# A minibinder for ribosomal protein uL18

The starting design was a 91-residue minibinder that lay across a β-sheet of its target, large ribosomal subunit protein uL18 from the Parcubacteria group.

Target sequence: MKESIKNKQTRAGRRQKRVRVKLHGSSSRPRLSVFISNIHMYAQLIDDTAGKTLAHVSDQAVGTRVSHVTVLRAHDLGKKIAELARAKGIQTVVFDRGRYRYHGRVKAFTDGAREGGLTF

Starting design: SELRALRRAIRWLRRRIREKAGDDSGEIEIELSEEKNADGSPSYTLRIRSKDEGPPKLGRMSFEDVAEFLLWMARNFNLDEEELRELLRER

Folding the sequences together gives this model.
Amino acid sequence: MKESIKNKQTRAGRRQKRVRVKLHGSSSRPRLSVFISNIHMYAQLIDDTAGKTLAHVSDQAVGTRVSHVTVLRAHDLGKKIAELARAKGIQTVVFDRGRYRYHGRVKAFTDGAREGGLTF
Amino acid sequence: SELRALRRAIRWLRRRIREKAGDDSGEIEIELSEEKNADGSPSYTLRIRSKDEGPPKLGRMSFEDVAEFLLWMARNFNLDEEELRELLRER
């Protein structure tokens, strides 16, 4: 009897995974967030203080029509969002990986962003 | 309908983002269009516009693809994802 209550409390405590520690971007150090699905990528630079998107780019902007997202396209997207950031005088960002593992396309995206001049 | 649910979700999302912004200078416009696949099933295209840049486009999306993107957007602006999920459910 006591074990089921203990287990219930433990489970309830672990339900907070959806309430992540939120990364905070500012106008001088915006949050770089990336969306990756099977068929698309989309990146944003976000000023969380103002609640505004400072720049954004989709995989369409980095080449031919997407049939699937590749490491090469992810890398090019990273370079493109870095280019847009630098045009606005932004060099340093807070990278928000979200729920993605740091390998494959996410890693390629960050490699491209760093090659494009972003520090994080 | 799926289209109606997606449009309702987009209106909710845009409203909540605008409420968090003090000025509309950085607002995002989200345009949804519906097409048909060769087999007659719906296919969706999102066009996301901001400022003077040409609009990024995400085409050939299923309902689930659009829903996943909208939920990701809600998370980006620290909005209530559960409320958005409710709007995406058909009634």

The binder's second helix covered target Ser33, Phe35, Tyr42 and Gln44, while its third strand ran alongside target His56 to Ser58. All structures and changes in binding described here were computed, not measured. Each mutant was made from, and compared with, the working design, meaning the best so far. Substitutions always refer to the binder.

## The face of the sheet

In Glu53Tyr/Phe69Gln, the old glutamate had grazed target Leu84, and the phenylalanine had rested on target Phe35 and Tyr42. Predicted affinity was much lower. Gln69 hydrogen-bonded to target Tyr42, but the binder shifted and its Ile28 and Ile48 lost their packing. A polar amide may be poor cover for two aromatic rings.

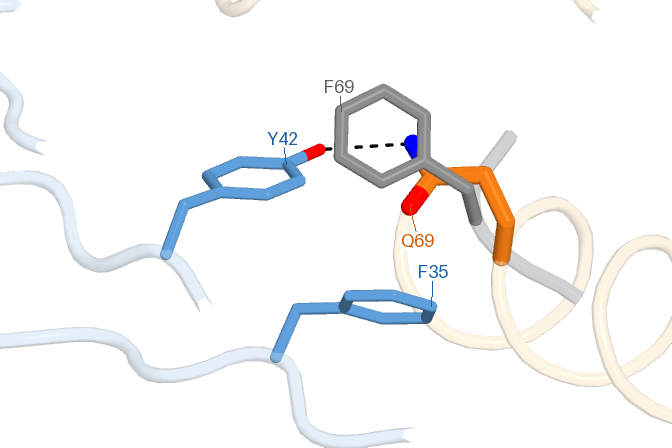
Phe69Gln beside target Phe35 and Tyr42, with the old side chain gray, the new one orange and target residues blue. Only one of the repeated predictions is pictured each time, with dashes for its possible hydrogen bonds; a bond that most other predictions lack is treated as absent in the text.

Ile48Arg/Trp72Tyr replaced an isoleucine lying against target Tyr42 and His56 and a tryptophan spanning target Ser33 to Phe35, Tyr42 and Gln44. The pair was predicted to strengthen binding and became the working design. Arg48 hydrogen-bonded to target Tyr42, Gln44 and Thr53. Tyr72 kept much of the ring packing and bonded to target Ser33 and Gln44. Both probably suited a surface that mixes rings with polar groups.

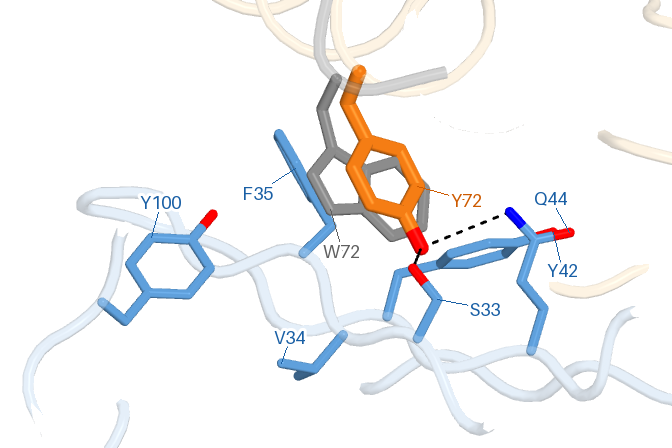
Trp72Tyr among target Ser33, Val34, Phe35, Tyr42 and Gln44.

Asp52Ile/Arg60Trp/Asn76Trp changed a salt bridge to target Lys88, a light touch near target Ile39, and hydrogen bonds to target Arg31 and Ser33, respectively. The mutant was expected to be a much weaker binder. The salt bridge vanished, the binder moved, and its Arg48 lost its hydrogen bonds, perhaps displaced by the added bulk.

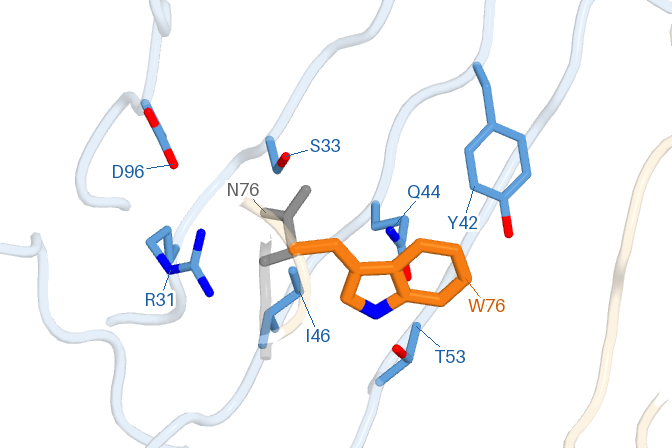
Asn76Trp near target Arg31, Gln44 and Ile46.

Arg8Lys/Glu53Leu/Asn78Glu involved an arginine without steady contacts, a glutamate brushing target His56 and Leu84, and an asparagine brushing target Lys22. Predicted affinity was essentially unchanged. The replacements hardly engaged the target either.

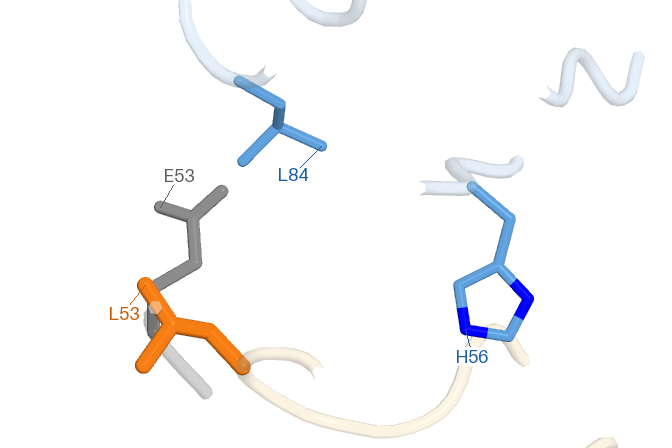
Glu53Leu near target His56 and Leu84.

Arg48Ile/Tyr72Phe altered the two side chains bonded to target Gln44. It was predicted to weaken binding. Both new residues packed on target Tyr42, but neither side chain could hydrogen-bond, suggesting that hydrophobic contact alone served this patch less well.

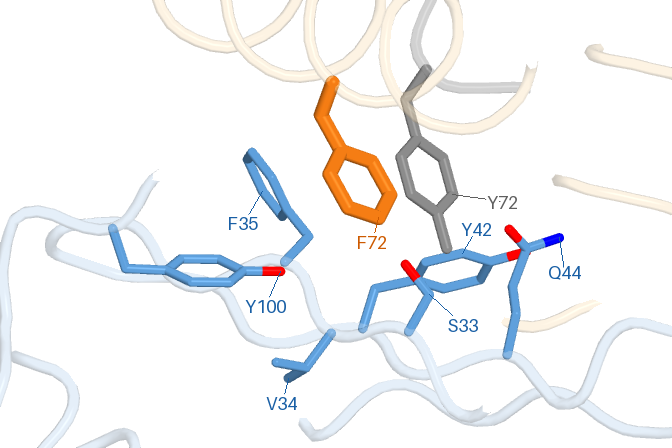
Tyr72Phe beside target Ser33, Phe35, Tyr42 and Gln44.

Arg48Leu/Arg60Gly/Glu68Ala replaced the arginine bonded to target Tyr42, Gln44 and Thr53, another skimming target Ile39, and a glutamate against target Phe35. Predicted affinity stayed about level, so the working design was kept. Leu48 packed on target Tyr42, and binder Ile28 settled against target Thr53 and His56, possibly compensating for the lost bonds.

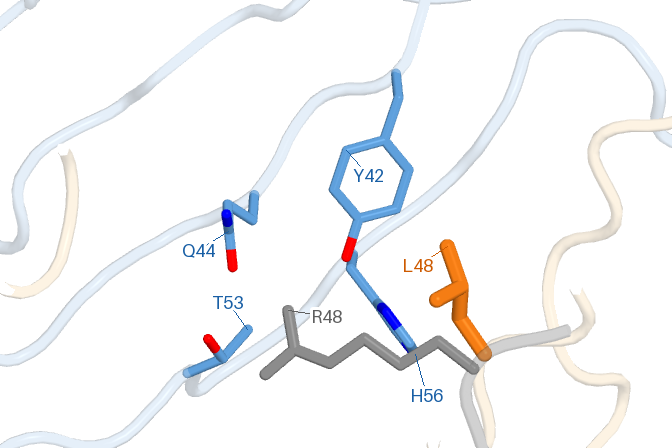
Arg48Leu among target Tyr42, Gln44, Thr53 and His56.

## The second helix and nearby loops

Before Asp65Gln/Glu82His, the aspartate had only grazed target Ile39, and the glutamate had no lasting partner. Predicted affinity was far lower. The binder docked differently, with Gln65 bonded to the backbone of target Thr53. The sparse original contacts did not explain this.

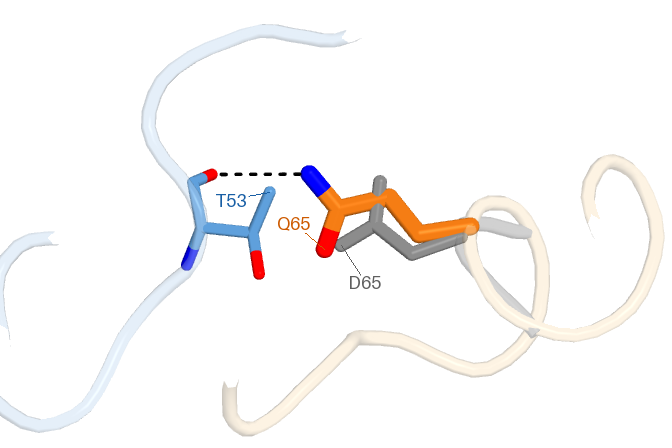
Asp65Gln and target Thr53, with the old binder laid onto the new pose.

Glu53Phe/Lys57Leu/Asp65Tyr changed two residues lightly touching target His56 and Ile39, plus a lysine whose backbone bonded to target Ser58. This was expected to be a far weaker binder. No reliable placement on the target emerged, leaving the cause unclear.

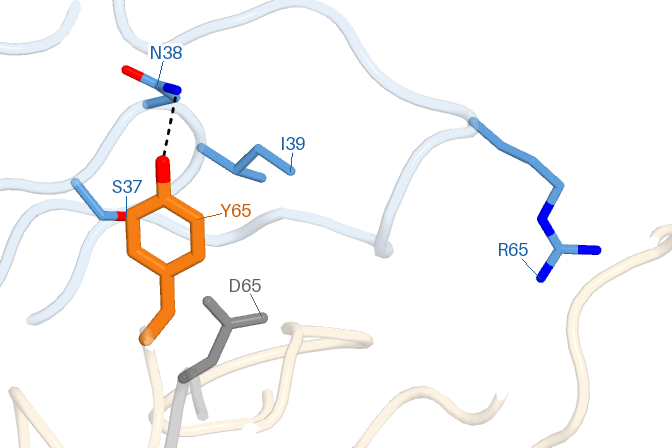
Asp65Tyr near target Ser37, Asn38, Ile39 and Arg65.

Asp52Glu/Asp65Trp/Asn76Gln enlarged residues that had paired with target Lys88, brushed target Ile39, and bonded to target Arg31 and Ser33. Predicted affinity was lower. Glu52 and Gln76 preserved their predecessors' contacts, and Trp65 added packing on target Phe35 and His40. The binder shifted, however, so the larger side chains may have disturbed its fit.

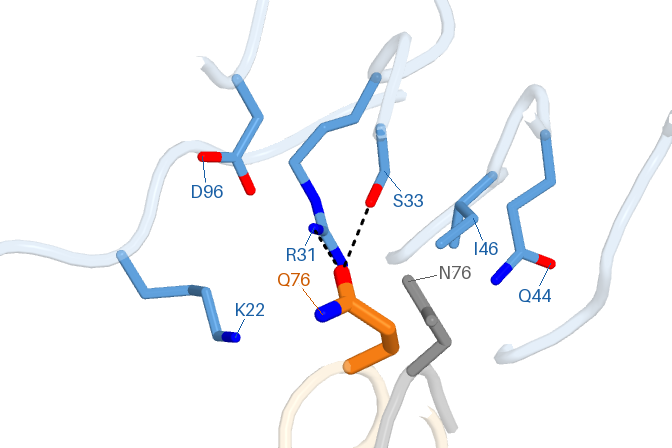
Asn76Gln beside target Arg31, Ser33 and Ile46.

Asp52Ser/Tyr72Phe exchanged the partner of target Lys88 and the tyrosine bonded to target Ser33 and Gln44. Binding was predicted to weaken sharply. Ser52 found no steady contact, and Phe72 kept only the packing. The missing hydroxyl was a plausible contributor.

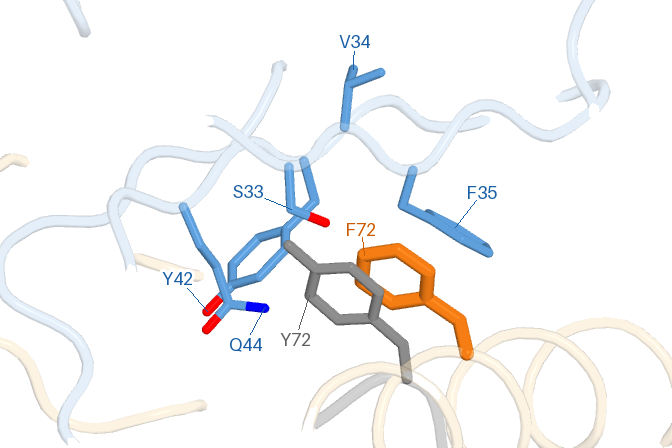
Tyr72Phe facing target Ser33, Val34, Phe35, Tyr42 and Gln44.

Gly59Lys/Tyr72Phe combined the same tyrosine substitution with one at a glycine whose backbone bonded to target His40. Predicted affinity was much lower. That backbone bond survived, but the binder shifted and again lacked the hydroxyl's bonds. Lysine may also have strained a loop shaped around glycine.

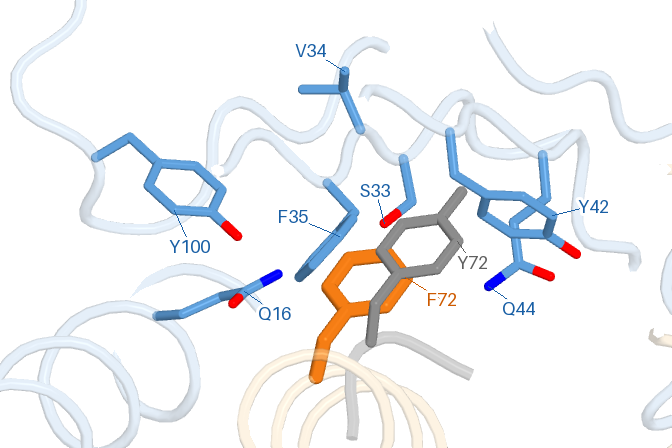
Tyr72Phe near target Ser33, Phe35, Tyr42 and Gln44.

In Pro56Val/Glu68Ala/Asn76Ala, the proline had lain on target Tyr42, His56 and Val57, the glutamate on target Phe35, and the asparagine against target Arg31, Ser33 and Ile46. Predicted affinity was higher, and this became the working design. Val56 also reached target Ser58, Ala68 still touched target Phe35, and Ala76 retained only a backbone bond to target Arg31. Valine favors strands and alanine favors helices, which may have helped, though no substitution was tested alone.

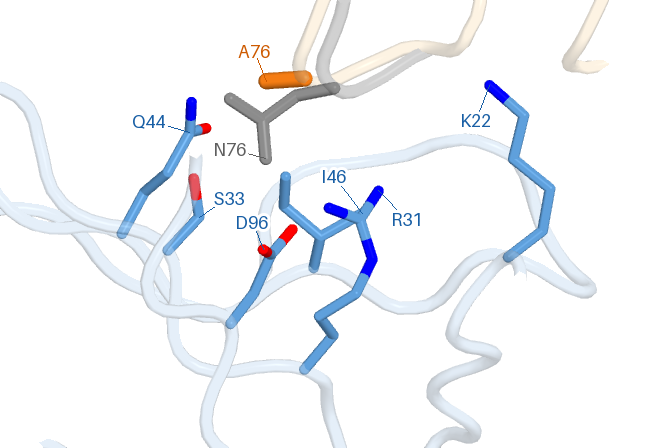
Asn76Ala near target Arg31, Ser33 and Ile46.

## The rim and the third strand

Asp52Tyr/Arg60Phe/Asn78Asp changed an aspartate now paired with target Lys52, an arginine skimming target Ile39 and Thr64 to Val66, and an asparagine close to target Lys22. The mutant was expected to be a weaker binder. Tyr52 packed on target Lys52, Phe60 on target His40, and Asp78 paired with target Lys22. Binder Asp65 and Ala68 lost their packing, which perhaps outweighed those gains.

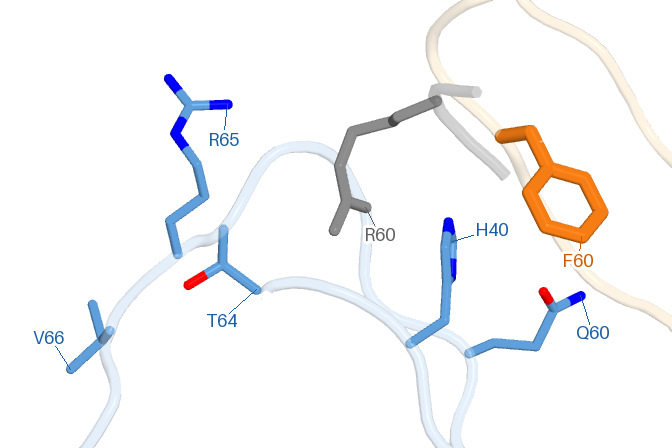
Arg60Phe near target His40, Thr64, Arg65 and Val66.

Glu53Asp/Phe69Tyr/Tyr72Met altered a glutamate now paired with target Lys88 and both rings covering target Phe35 and Tyr42. Predicted affinity was far lower. The complex could not be modelled with confidence, plausibly because its aromatic center had been disrupted.

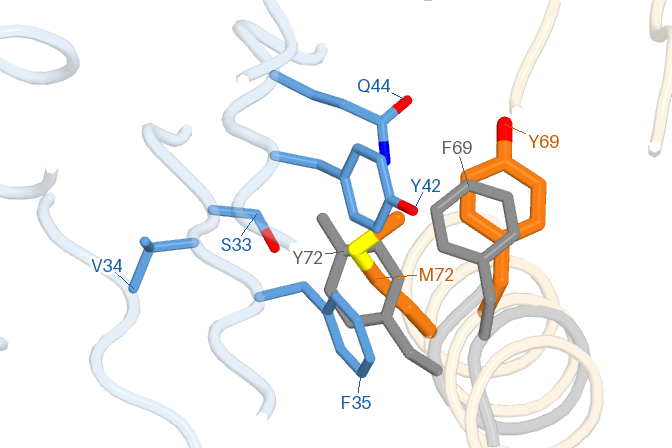
Phe69Tyr and Tyr72Met near target Ser33, Phe35, Tyr42 and Gln44.

Arg16Lys/Asp52Gly replaced an arginine without steady contacts and the aspartate paired with target Lys52. Predicted affinity barely moved, and the mutant was not kept. Gly52 held no contact, suggesting that this salt bridge was dispensable.

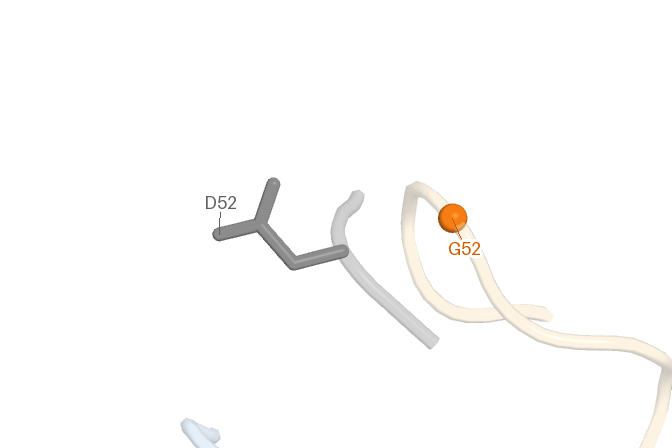
Asp52Gly, with the old binder laid onto the new pose and no target residue near enough to draw.

Gly26Leu/Leu58Met/Phe69His affected a glycine near target Lys52, a leucine on target His40, and the phenylalanine on target Phe35 and Tyr42. It was predicted to weaken binding greatly. Met58 also reached target Tyr42 and His69 kept both ring contacts, but binder Arg48 lost its bond to target Gln44. A more polar residue at position 69 may again have been costly.

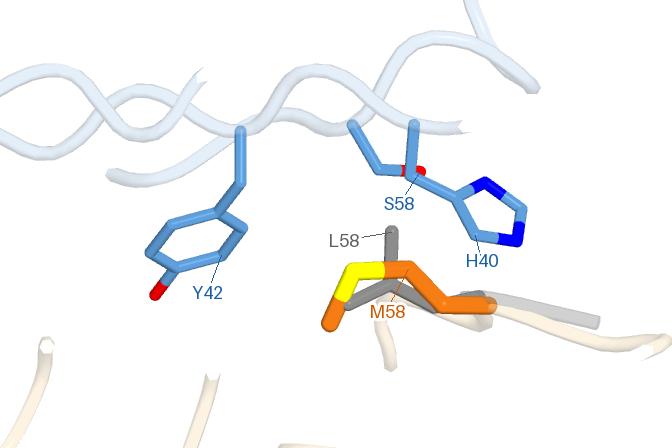
Leu58Met beside target His40, Tyr42 and Ser58.

Glu53Asp/Met73Gly shortened the glutamate contacting target Ala55, His56 and Lys88 and a methionine grazing target Tyr42 and Gln44. Predicted affinity was about the same, leaving the working design in place. Asp53 kept the salt bridge, and the methionine had apparently contributed little.

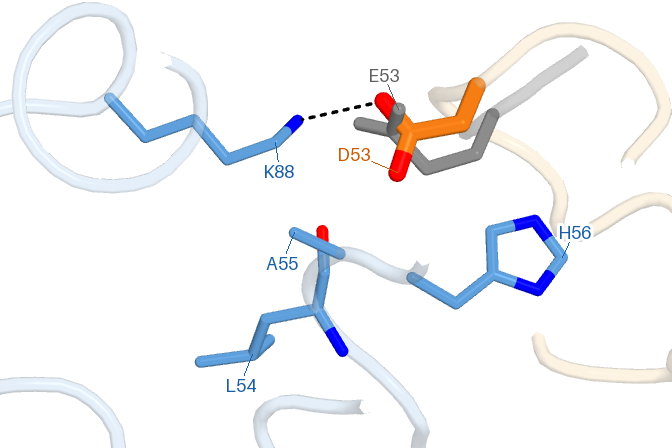
Glu53Asp beside target Ala55, His56 and Lys88.

Ala21Ser/Asp52Gln/Leu58Gln changed an alanine near target Ala50 and Gly51, the partner of target Lys52, and the leucine on target His40. Predicted affinity was lower. Ser21 remained peripheral and Gln52 made no steady contact. Gln58 still met target His40, perhaps less favorably than a hydrophobic side chain.

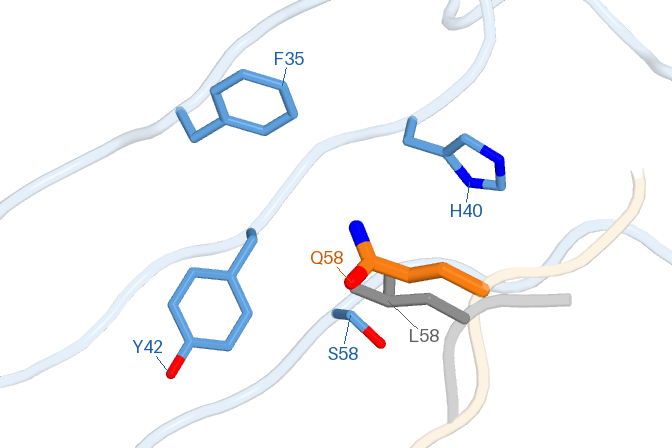
Leu58Gln near target Phe35, His40, Tyr42 and Ser58.

## The interface as a whole

The best design carried Ile48Arg/Pro56Val/Glu68Ala/Trp72Tyr/Asn76Ala. Its interface was modelled with confidence, and it was expected to be a much stronger binder than the starting design.

Final design: SELRALRRAIRWLRRRIREKAGDDSGEIEIELSEEKNADGSPSYTLRRRSKDEGPVKLGRMSFEDVAAFLLYMARAFNLDEEELRELLRER

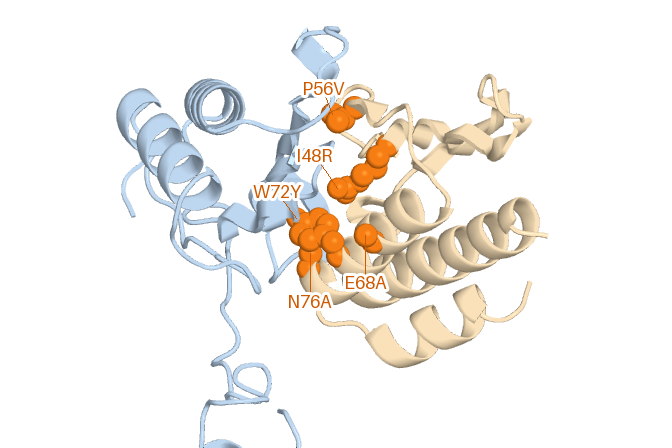
The final complex, with the target pale blue, the binder pale orange and side chains differing from the start as orange spheres.

The predictions favored aromatic cover for target Phe35 and Tyr42, with hydrogen bonds to neighboring target Ser33 and Gln44. Binder Phe69 supplied cover, and Tyr72 supplied both. Binder Arg48 added bonds to target Tyr42, Gln44 and Thr53, although leucine was tolerated there in one combination.

Along the sheet's edge, the favored arrangement had binder Val56 against target Tyr42 and His56, binder Leu58 on target His40, and backbone bonds from binder Lys57 and Gly59. Alanine sufficed at binder positions 68 and 76, and the salt bridge from position 52 appeared optional.

The predictions argued against removing the hydroxyl of binder Tyr72, making position 69 more polar, or enlarging positions 65 and 76. Because those substitutions always came with others, their individual costs remained uncertain.